# Reading a binder interface on a GrpB family protein

The target is a bacterial GrpB family protein, and the binder is a 65-residue miniprotein with four helices. The surface it covers has three neighbouring parts. One is a run of strand and loop from Glu77 to Arg87, with Phe82 and Ile84 offering greasy contact. Another is a helix lined with acids: Asp148, Asp152 and Asp155. The third is a patch around Arg114, His115 and Glu162. All structures and outcomes here are expected from a prediction model, not measured, and may not reflect real binding.

Target sequence: MQHITVVPYDPAWSGLYEAEAQAIAGVLGQRLTAIHHIGSTAVPGLAAKPVIDIMPVVRAVTEADECRADFEALGYEYLGEFGIPGRRYLRKGGDEWTHQMHIFASDDVHAIARHLAVRDYLRAHPARAAAYGALKLELAARFPYDIDGYCDGKDAFVGALERDALEWRAACDLKNGSNKA

Starting binder sequence: MSLFSRFARAKSLEEAKEVIEEAYEAGELSRRQRKALLEYLDQIKGSGDEEYSNEIAQALWREEQ

In silico complex, binder last:
Amino acid sequence: MQHITVVPYDPAWSGLYEAEAQAIAGVLGQRLTAIHHIGSTAVPGLAAKPVIDIMPVVRAVTEADECRADFEALGYEYLGEFGIPGRRYLRKGGDEWTHQMHIFASDDVHAIARHLAVRDYLRAHPARAAAYGALKLELAARFPYDIDGYCDGKDAFVGALERDALEWRAACDLKNGSNKA
Amino acid sequence: MSLFSRFARAKSLEEAKEVIEEAYEAGELSRRQRKALLEYLDQIKGSGDEEYSNEIAQALWREEQ
Repeated sequence: MQHITVVPYDPAWSGLYEAEAQAIAGVLGQRLTAIHHIGSTAVPGLAAKPVIDIMPVVRAVTEADECRADFEALGYEYLGEFGIPGRRYLRKGGDEWTHQMHIFASDDVHAIARHLAVRDYLRAHPARAAAYGALKLELAARFPYDIDGYCDGKDAFVGALERDALEWRAACDLKNGSNKA
Repeated sequence: MSLFSRFARAKSLEEAKEVIEEAYEAGELSRRQRKALLEYLDQIKGSGDEEYSNEIAQALWREEQ
């Protein structure tokens, strides 16, 4: 049974990301094309579950499969797609996991874009991030052991968030013209 | 024992489904995670529904945010 814990933003989270990202880059080596801090711990001021979400981008996810044993040696469980097609999903820390990894191929443009758009949107809109954090704190207090209650309670907010983030990103791209590829 | 260890020990599709149901009953999986994993097993045996699978994946993505 999972205990759902949401805490105020901790500035130490960026350092935890950087340390783990370095270890992951060491495992993936030349396979790695980019690596990102994603999820709520990547947004200053956003209350979150204290789980560091990391998105390595590789040329092909089958290249990440070659590194399975090395990831396991770092303490990760290698869980495959775990419900998201094209993903390799990993957890580190056992039942009280501290890190999650979401590996995508560089040609999975939609998967990469939606994660980065939501992160960047929340970084650019502190009032929206504060509202999301307040919602999560309320849901965790109401549903400390009810994963479905917690997730159902935030579903509509997250749906609107993704739509707004993608629309915002598209508007920024048009405003910047062809300067961004 | 972790979900991965229990899943890795499953010797049949039916045992894999049983592991998923036990993990859900134990509060280790959300209902969306349960649905996604069961649908994955149905896809393996050729009986899955691509539209339903896509709907589950979108809902699961939102829950992970």

This starting design is the first baseline. Each variant is compared with the baseline of the moment, which changes only when a variant is predicted to beat it. Try to answer each question before reading on.

## Helix 4 and the Arg114–His115 patch

True or false: the p.Trp61Tyr variant is predicted to bind the target less tightly than the baseline does.

Prediction: true, it binds less tightly. In the baseline, the binder's Trp61 lies against the target's Arg114, His115 and Glu162 and hydrogen-bonds to His115. Tyr61 still covers Arg114 and His115, but loses Glu162 and the hydrogen bond. The smaller ring probably fills this patch less well. The baseline stays as it was.

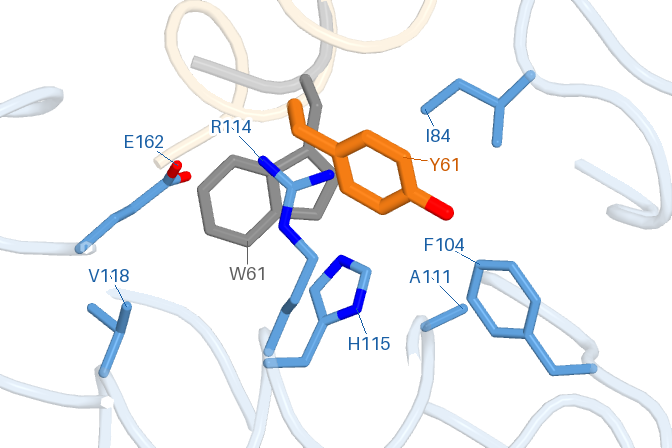
Close-up of p.Trp61Tyr in orange over the old side chain in gray, with target residues including Arg114, His115 and Glu162 in blue. These views use one predicted model apiece and draw its polar contacts as dashes; a bond that most other predictions lack is treated as absent in the text.

Would ordering p.Ala26Asn/p.Trp61Phe/p.Arg62Phe give me a better predicted binder than the baseline?

Prediction: no, a much worse binder. Ala26 shares a backbone hydrogen bond with the target's Met1, which Asn26 loses. Phe61 rests on His115 and Val118, without the hydrogen bond to His115. Arg62 pairs with Asp155, whereas Phe62 sits on Val118, Val158 and Glu162. The binder also shifts on the target. Losing a positive charge opposite Asp155 probably hurts, but the three mutations cannot be separated. The baseline is unchanged.

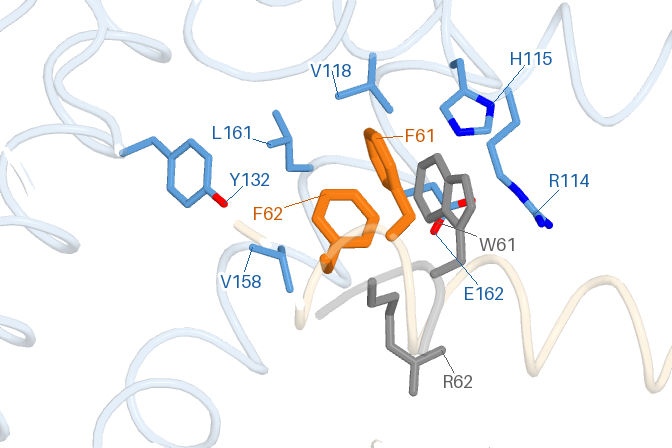
Close-up of p.Trp61Phe and p.Arg62Phe, with target residues including His115, Val118, Val158 and Glu162.

## Helix 3 and the acidic helix

Summarise the predicted binding consequence of the p.Leu29Gln/p.Arg31Lys/p.Arg32Lys variant for the target.

Prediction: reduced binding. Residue 29 only grazes the target's Phe82 and Ile147, as Leu or as Gln. Arg31 has salt bridges to Asp148 and Asp152; Lys31 has neither, though it still touches Asp148 and keeps its backbone hydrogen bond there. Arg32 bridges Asp152 and Asp155, while Lys32 reaches only Asp152. Since Lys is also positive, charge alone may not be enough here: Arg's broader charged group may serve paired acids better. The baseline stands.

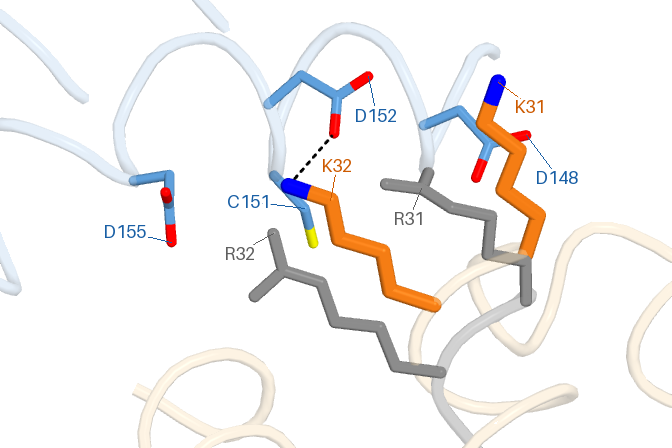
Close-up of p.Arg31Lys and p.Arg32Lys, with target residues Asp148, Cys151, Asp152 and Asp155.

## Helix 4 between the two patches

True or false: the p.Gly27Tyr/p.Gln58Trp/p.Trp61Glu variant is predicted to bind less tightly than the baseline.

Prediction: true, it binds less tightly. Gly27 gives up its backbone hydrogen bond with the target's Gln2, and Tyr27 makes only light contact nearby. Gln58 hydrogen-bonds to Arg114; Trp58 instead lies on Arg114 and Glu162. Glu61 keeps a hydrogen bond to His115 and touches Ile84, but no longer covers Arg114 or Glu162. The pose moves too. Glu lacks the broad aromatic face of Trp, which may matter, though no single mutation can be blamed. The baseline remains.

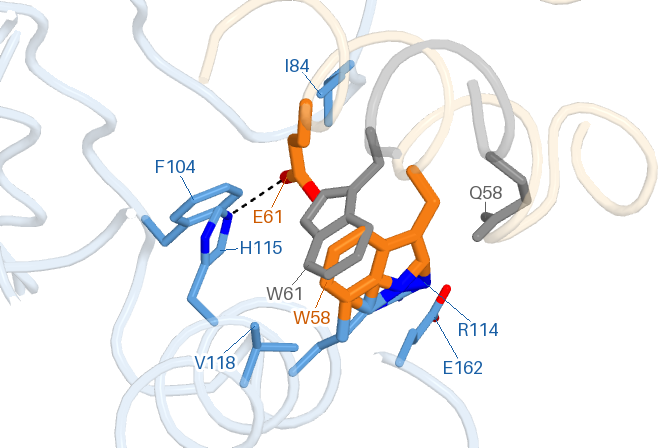
Close-up of p.Gln58Trp and p.Trp61Glu, with target residues including Ile84, Arg114, His115 and Glu162.

Would ordering p.Leu60Glu give me a better predicted binder than the baseline?

Prediction: no, a much worse one. Leu60 sits against the target's Gly83 and Ile84; Glu60 finds no lasting partner. The binder shifts, and contacts on the acidic helix go with it: Arg31 loses its salt bridge to Asp148, and Arg62 loses Asp155. A charged side chain is probably a poor match for greasy Ile84. The baseline is kept.

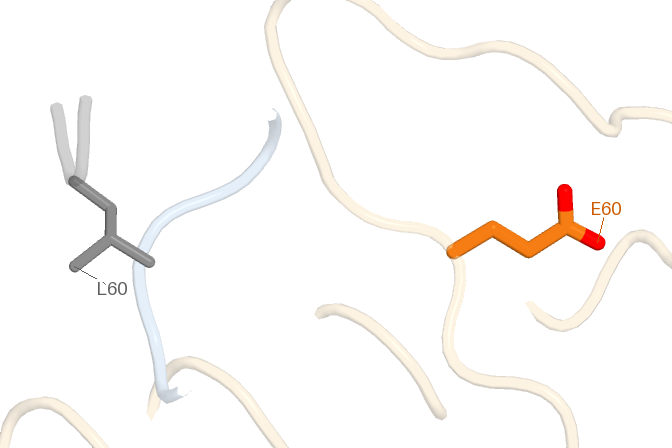
Close-up of p.Leu60Glu, with the old binder laid onto the new pose; no target residue is close enough to be drawn.

## Helix 3 above Phe82

Summarise the predicted binding consequence of the p.Arg32Asn/p.Gln33Asp/p.Ala36Met variant for the target.

Prediction: strongly reduced binding. In the baseline, Arg32 pairs with the target's Asp152 and Asp155, Gln33 rests on Phe82, and Ala36 lies near Gly83. For the variant, the model offers no placement it trusts, so the new contacts cannot be read. Asn32 is uncharged and cannot form those salt bridges, a likely handicap, but how much each mutation contributes is unknown. The baseline does not change.

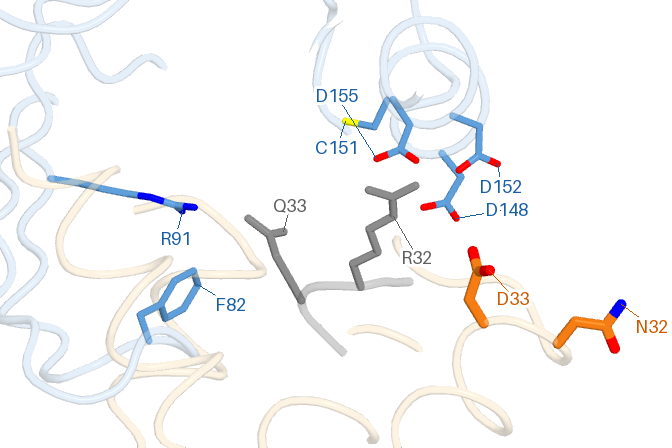
Close-up of p.Arg32Asn and p.Gln33Asp laid onto the earlier design's pose, with target residues including Phe82, Asp152 and Asp155.

## The N-terminus and the Glu77–Pro85 edge

True or false: the p.Ser2Asp/p.Leu38Phe/p.Ser53Tyr variant is predicted to bind less tightly than the baseline.

Prediction: false, it binds more tightly. Ser2 hydrogen-bonds to the target's Glu77; Asp2 lies against Glu77 despite their like charges. Residue 38 has no steady target contact before or after. Ser53 has none either, but Tyr53 hydrogen-bonds to Glu81 and rests on Pro85. Leu3 and Phe4 gain backbone hydrogen bonds to Glu77, while Phe4 leaves Leu79. Tyr53's new contacts may well help, though the mutations are not tested apart. Asp2, Phe38 and Tyr53 now join the baseline.

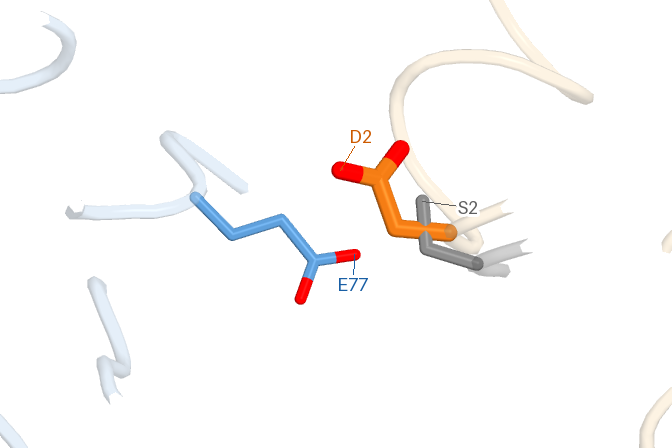
Close-up of p.Ser2Asp, with the target's Glu77.

Would ordering p.Leu3Met, on top of those three, give me a better predicted binder than the baseline?

Prediction: yes, a much better binder. Locally this is surprising. Leu3 touches Leu79 and Phe82 and has a backbone hydrogen bond to Glu77, whereas Met3 merely brushes Phe82. Its neighbour Asp2 leaves Glu77, settles on Gly94 and hydrogen-bonds to the backbone of Asp95, although Asp95's like charge is close. These contacts do not account for so large a gain. Met3 joins the baseline, which now carries four mutations.

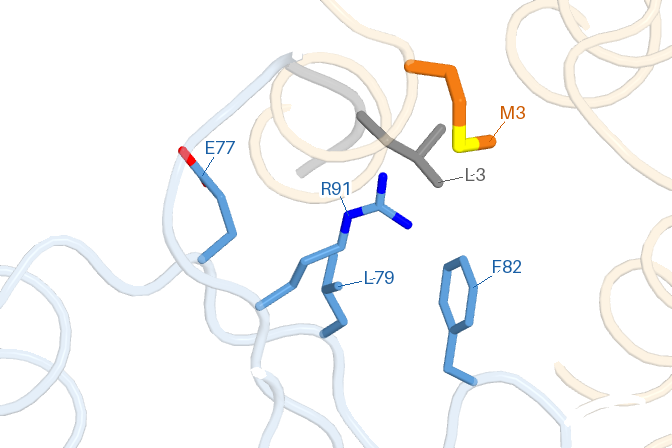
Close-up of p.Leu3Met, with target residues Glu77, Leu79, Phe82 and Arg91.

## The C-terminal residue

Summarise the predicted binding consequence of the p.Gln65Arg variant for the target.

Prediction: strongly reduced binding. Gln65, the binder's last residue, makes a backbone hydrogen bond to the target's Tyr132 and lies on Val158. The model cannot place the variant with confidence, so Arg65's own contacts are unknown. Adding a charge beside Val158 may be unfavourable, but that is only a guess. The baseline stays.

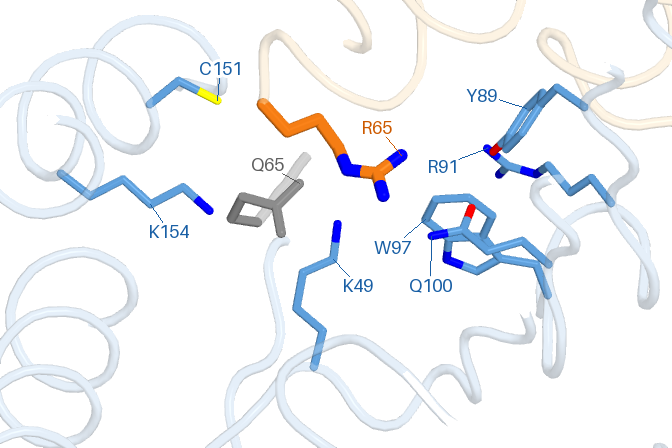
Close-up of p.Gln65Arg laid onto the earlier design's pose, with target residues including Tyr89, Arg91, Cys151 and Lys154.

## Helices 1 and 3 around Phe82

True or false: the p.Asp2Ala/p.Phe4Asn/p.Leu37Phe variant is predicted to bind less tightly than the baseline.

Prediction: true, much less tightly. Ala2 gives up Gly94 and Asp95 and only skims Glu77. Phe4 covers the target's Leu79, Phe82 and Arg91; Asn4 keeps just Leu79. Residue 37 lies on Phe82 as Leu or as Phe. Nearby, Ser5 loses its hydrogen bond to Glu77, and Phe7 loses Phe82. Small, polar Asn probably suits this greasy spot less than Phe, but the mutations come as a set. The baseline holds.

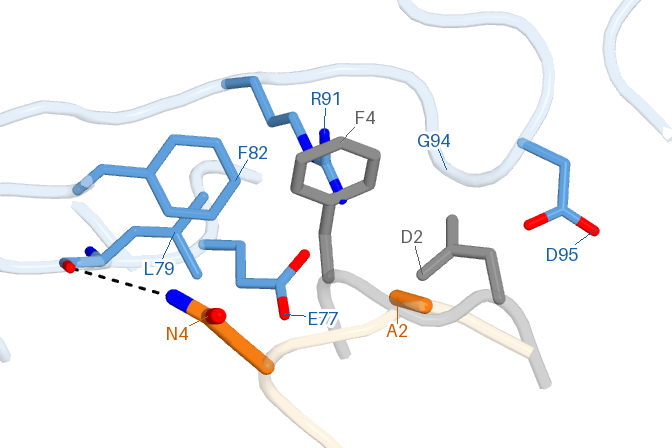
Close-up of p.Asp2Ala and p.Phe4Asn, with target residues including Glu77, Leu79, Phe82 and Asp95.

Would ordering p.Tyr40Trp give me a better predicted binder than the baseline?

Prediction: no, a much worse one. Tyr40 rests on the target's Gly80, Glu81 and Phe82 and hydrogen-bonds to the backbone of Glu81. Trp40 still hydrogen-bonds to Glu81 and covers Phe82, but swaps Gly80 for Gly83. Meanwhile Tyr53 loses its hydrogen bond to Glu81, and Ala57 loses Ile84. The bulkier ring may disturb these neighbours. The baseline is unchanged.

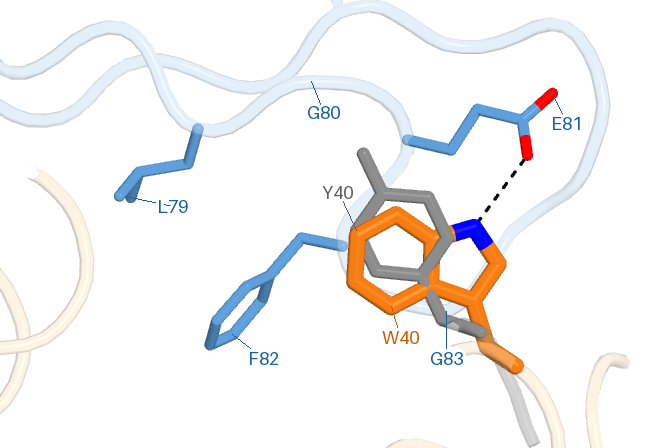
Close-up of p.Tyr40Trp, with target residues Leu79, Gly80, Glu81, Phe82 and Gly83.

## Charge, polarity and size across the interface

Summarise the predicted binding consequence of the p.Glu64Met variant for the target.

Prediction: strongly reduced binding. Glu64, on helix 4, forms a salt bridge with the target's Arg87. The variant has no reliably modelled pose, so what Met64 touches is unknown. Met carries no charge and cannot replace that salt bridge, which is the likeliest reason. The baseline remains in place.

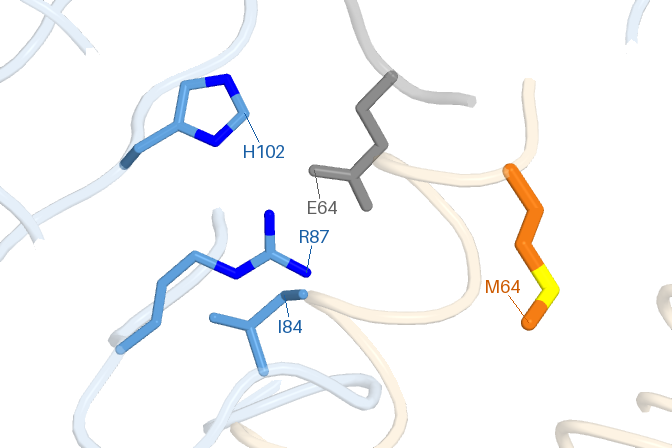
Close-up of p.Glu64Met laid onto the earlier design's pose, with target residues Ile84, Arg87 and His102.

True or false: the p.Asp2Leu/p.Leu29Ile/p.Gln65Leu variant is predicted to bind less tightly than the baseline.

Prediction: true, much less tightly. Leu2 only brushes Asp95, residue 29 grazes Ile147 as before, and Leu65 loses both Tyr132 and Val158. The binder shifts, breaking Arg31's salt bridge to Asp148 and moving Leu37 off Phe82. Leu2 cannot make the side-chain hydrogen bond that Asp2 makes, which may contribute, but the mutations are not separated. The baseline stays.

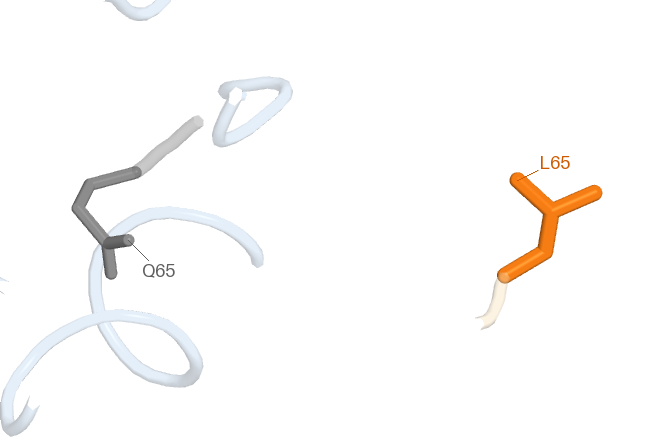
Close-up of p.Gln65Leu, with the old binder laid onto the new pose; no target residue is close enough to be drawn.

Would ordering p.Tyr40Arg/p.Tyr53Phe/p.Asn54Met give me a better predicted binder than the baseline?

Prediction: no, a much worse one. In the baseline, Tyr40 covers Gly80, Glu81 and Phe82, Tyr53 hydrogen-bonds to Glu81 and rests on Gly83 and Pro85, and Asn54 sits near Pro85. The variant's pose is too uncertain to read. Arg40 lacks the aromatic ring that lies on Phe82, a plausible cost, though the three changes are tested only together. The baseline is kept.

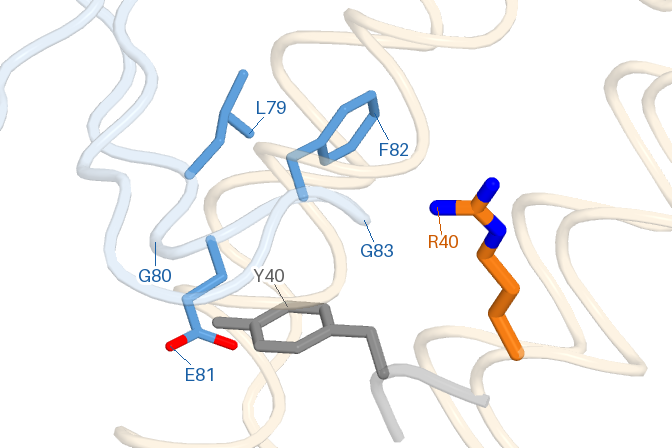
Close-up of p.Tyr40Arg laid onto the earlier design's pose, with target residues including Gly80, Glu81 and Phe82.

Summarise the predicted binding consequence of the p.Asp2Ser/p.Phe7Leu/p.Trp61Phe variant for the target.

Prediction: reduced binding. Ser2 returns to a hydrogen bond with Glu77, leaving Gly94 and Asp95. Phe7 lies on Phe82, but Leu7 has no steady contact. Phe61 covers Arg114, His115, Val118 and Glu162, yet lacks the hydrogen bond to His115, as its side chain has no polar group. Tyr40 also loses its contacts with Gly80 and Glu81. Which change matters most is unclear. The baseline stands.

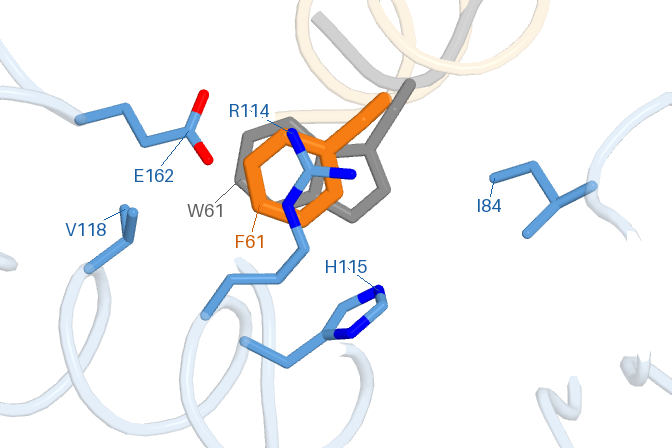
Close-up of p.Trp61Phe, with target residues Ile84, Arg114, His115, Val118 and Glu162.

True or false: the p.Trp61Met variant is predicted to bind less tightly than the baseline.

Prediction: true, much less tightly. Trp61 still covers Arg114, His115 and Glu162 and hydrogen-bonds to His115. No trustworthy pose emerges for Met61, so its contacts stay unknown. Met has neither an aromatic ring nor a hydrogen to donate, which probably counts against it here. The baseline does not change.

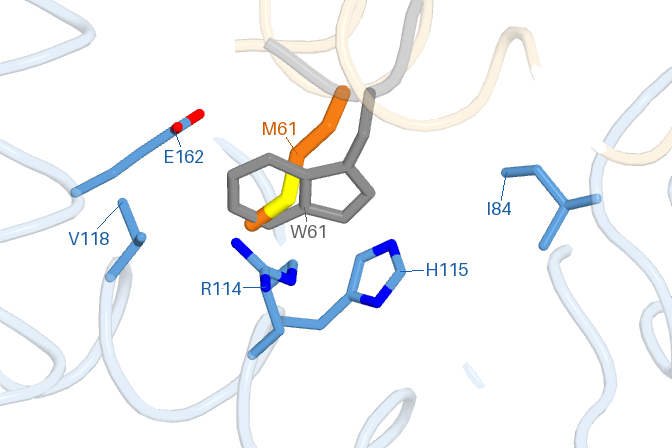
Close-up of p.Trp61Met, with target residues Ile84, Arg114, His115, Val118 and Glu162.

## The design that remains

The best design overall is the baseline set by p.Leu3Met. It differs from the start by p.Ser2Asp/p.Leu3Met/p.Leu38Phe/p.Ser53Tyr and is predicted to bind far better than the start.

Final binder sequence: MDMFSRFARAKSLEEAKEVIEEAYEAGELSRRQRKALFEYLDQIKGSGDEEYYNEIAQALWREEQ

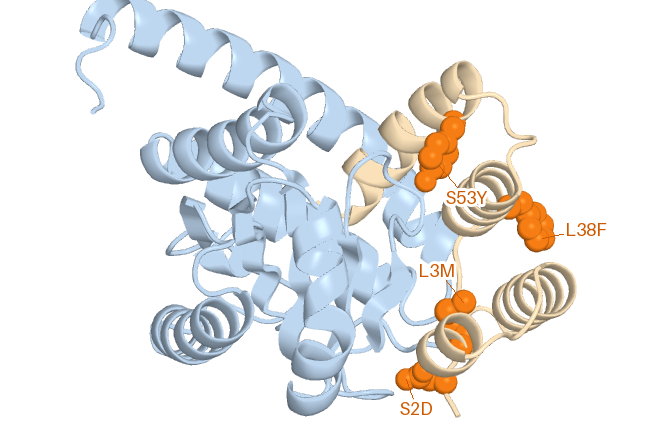
The whole final complex, with the target in pale blue, the binder in pale orange and the side chains that differ from the start as orange spheres.

## What this target wants from a binder

The predictions favor Trp at binder position 61, against Arg114, His115 and Glu162. Tyr and Met alone each do worse there, and Phe and Glu do worse in combinations. They favor a greasy Leu60 facing Ile84, and disfavor a charge there.

Opposite Asp148, Asp152 and Asp155, they favor Arg at 31 and 32; Lys looks weaker, though both positions change together. Arg62 facing Asp155 also seems useful, but is never tested alone. Glu64 is favored opposite Arg87, and an uncharged Met is not.

Around Phe82, the predictions favor Tyr40 over the larger Trp, and probably aromatic Phe4 and Phe7, which change only in company. Tyr53, near Glu81 and Pro85, arrives with other mutations, so its share of the gain is uncertain, as is that of Asp2. Met3 is clearly favored over Leu3, for reasons the contacts do not show. At the C-terminus, Gln65 is best left alone: Arg does worse by itself, and Leu does worse in a combination.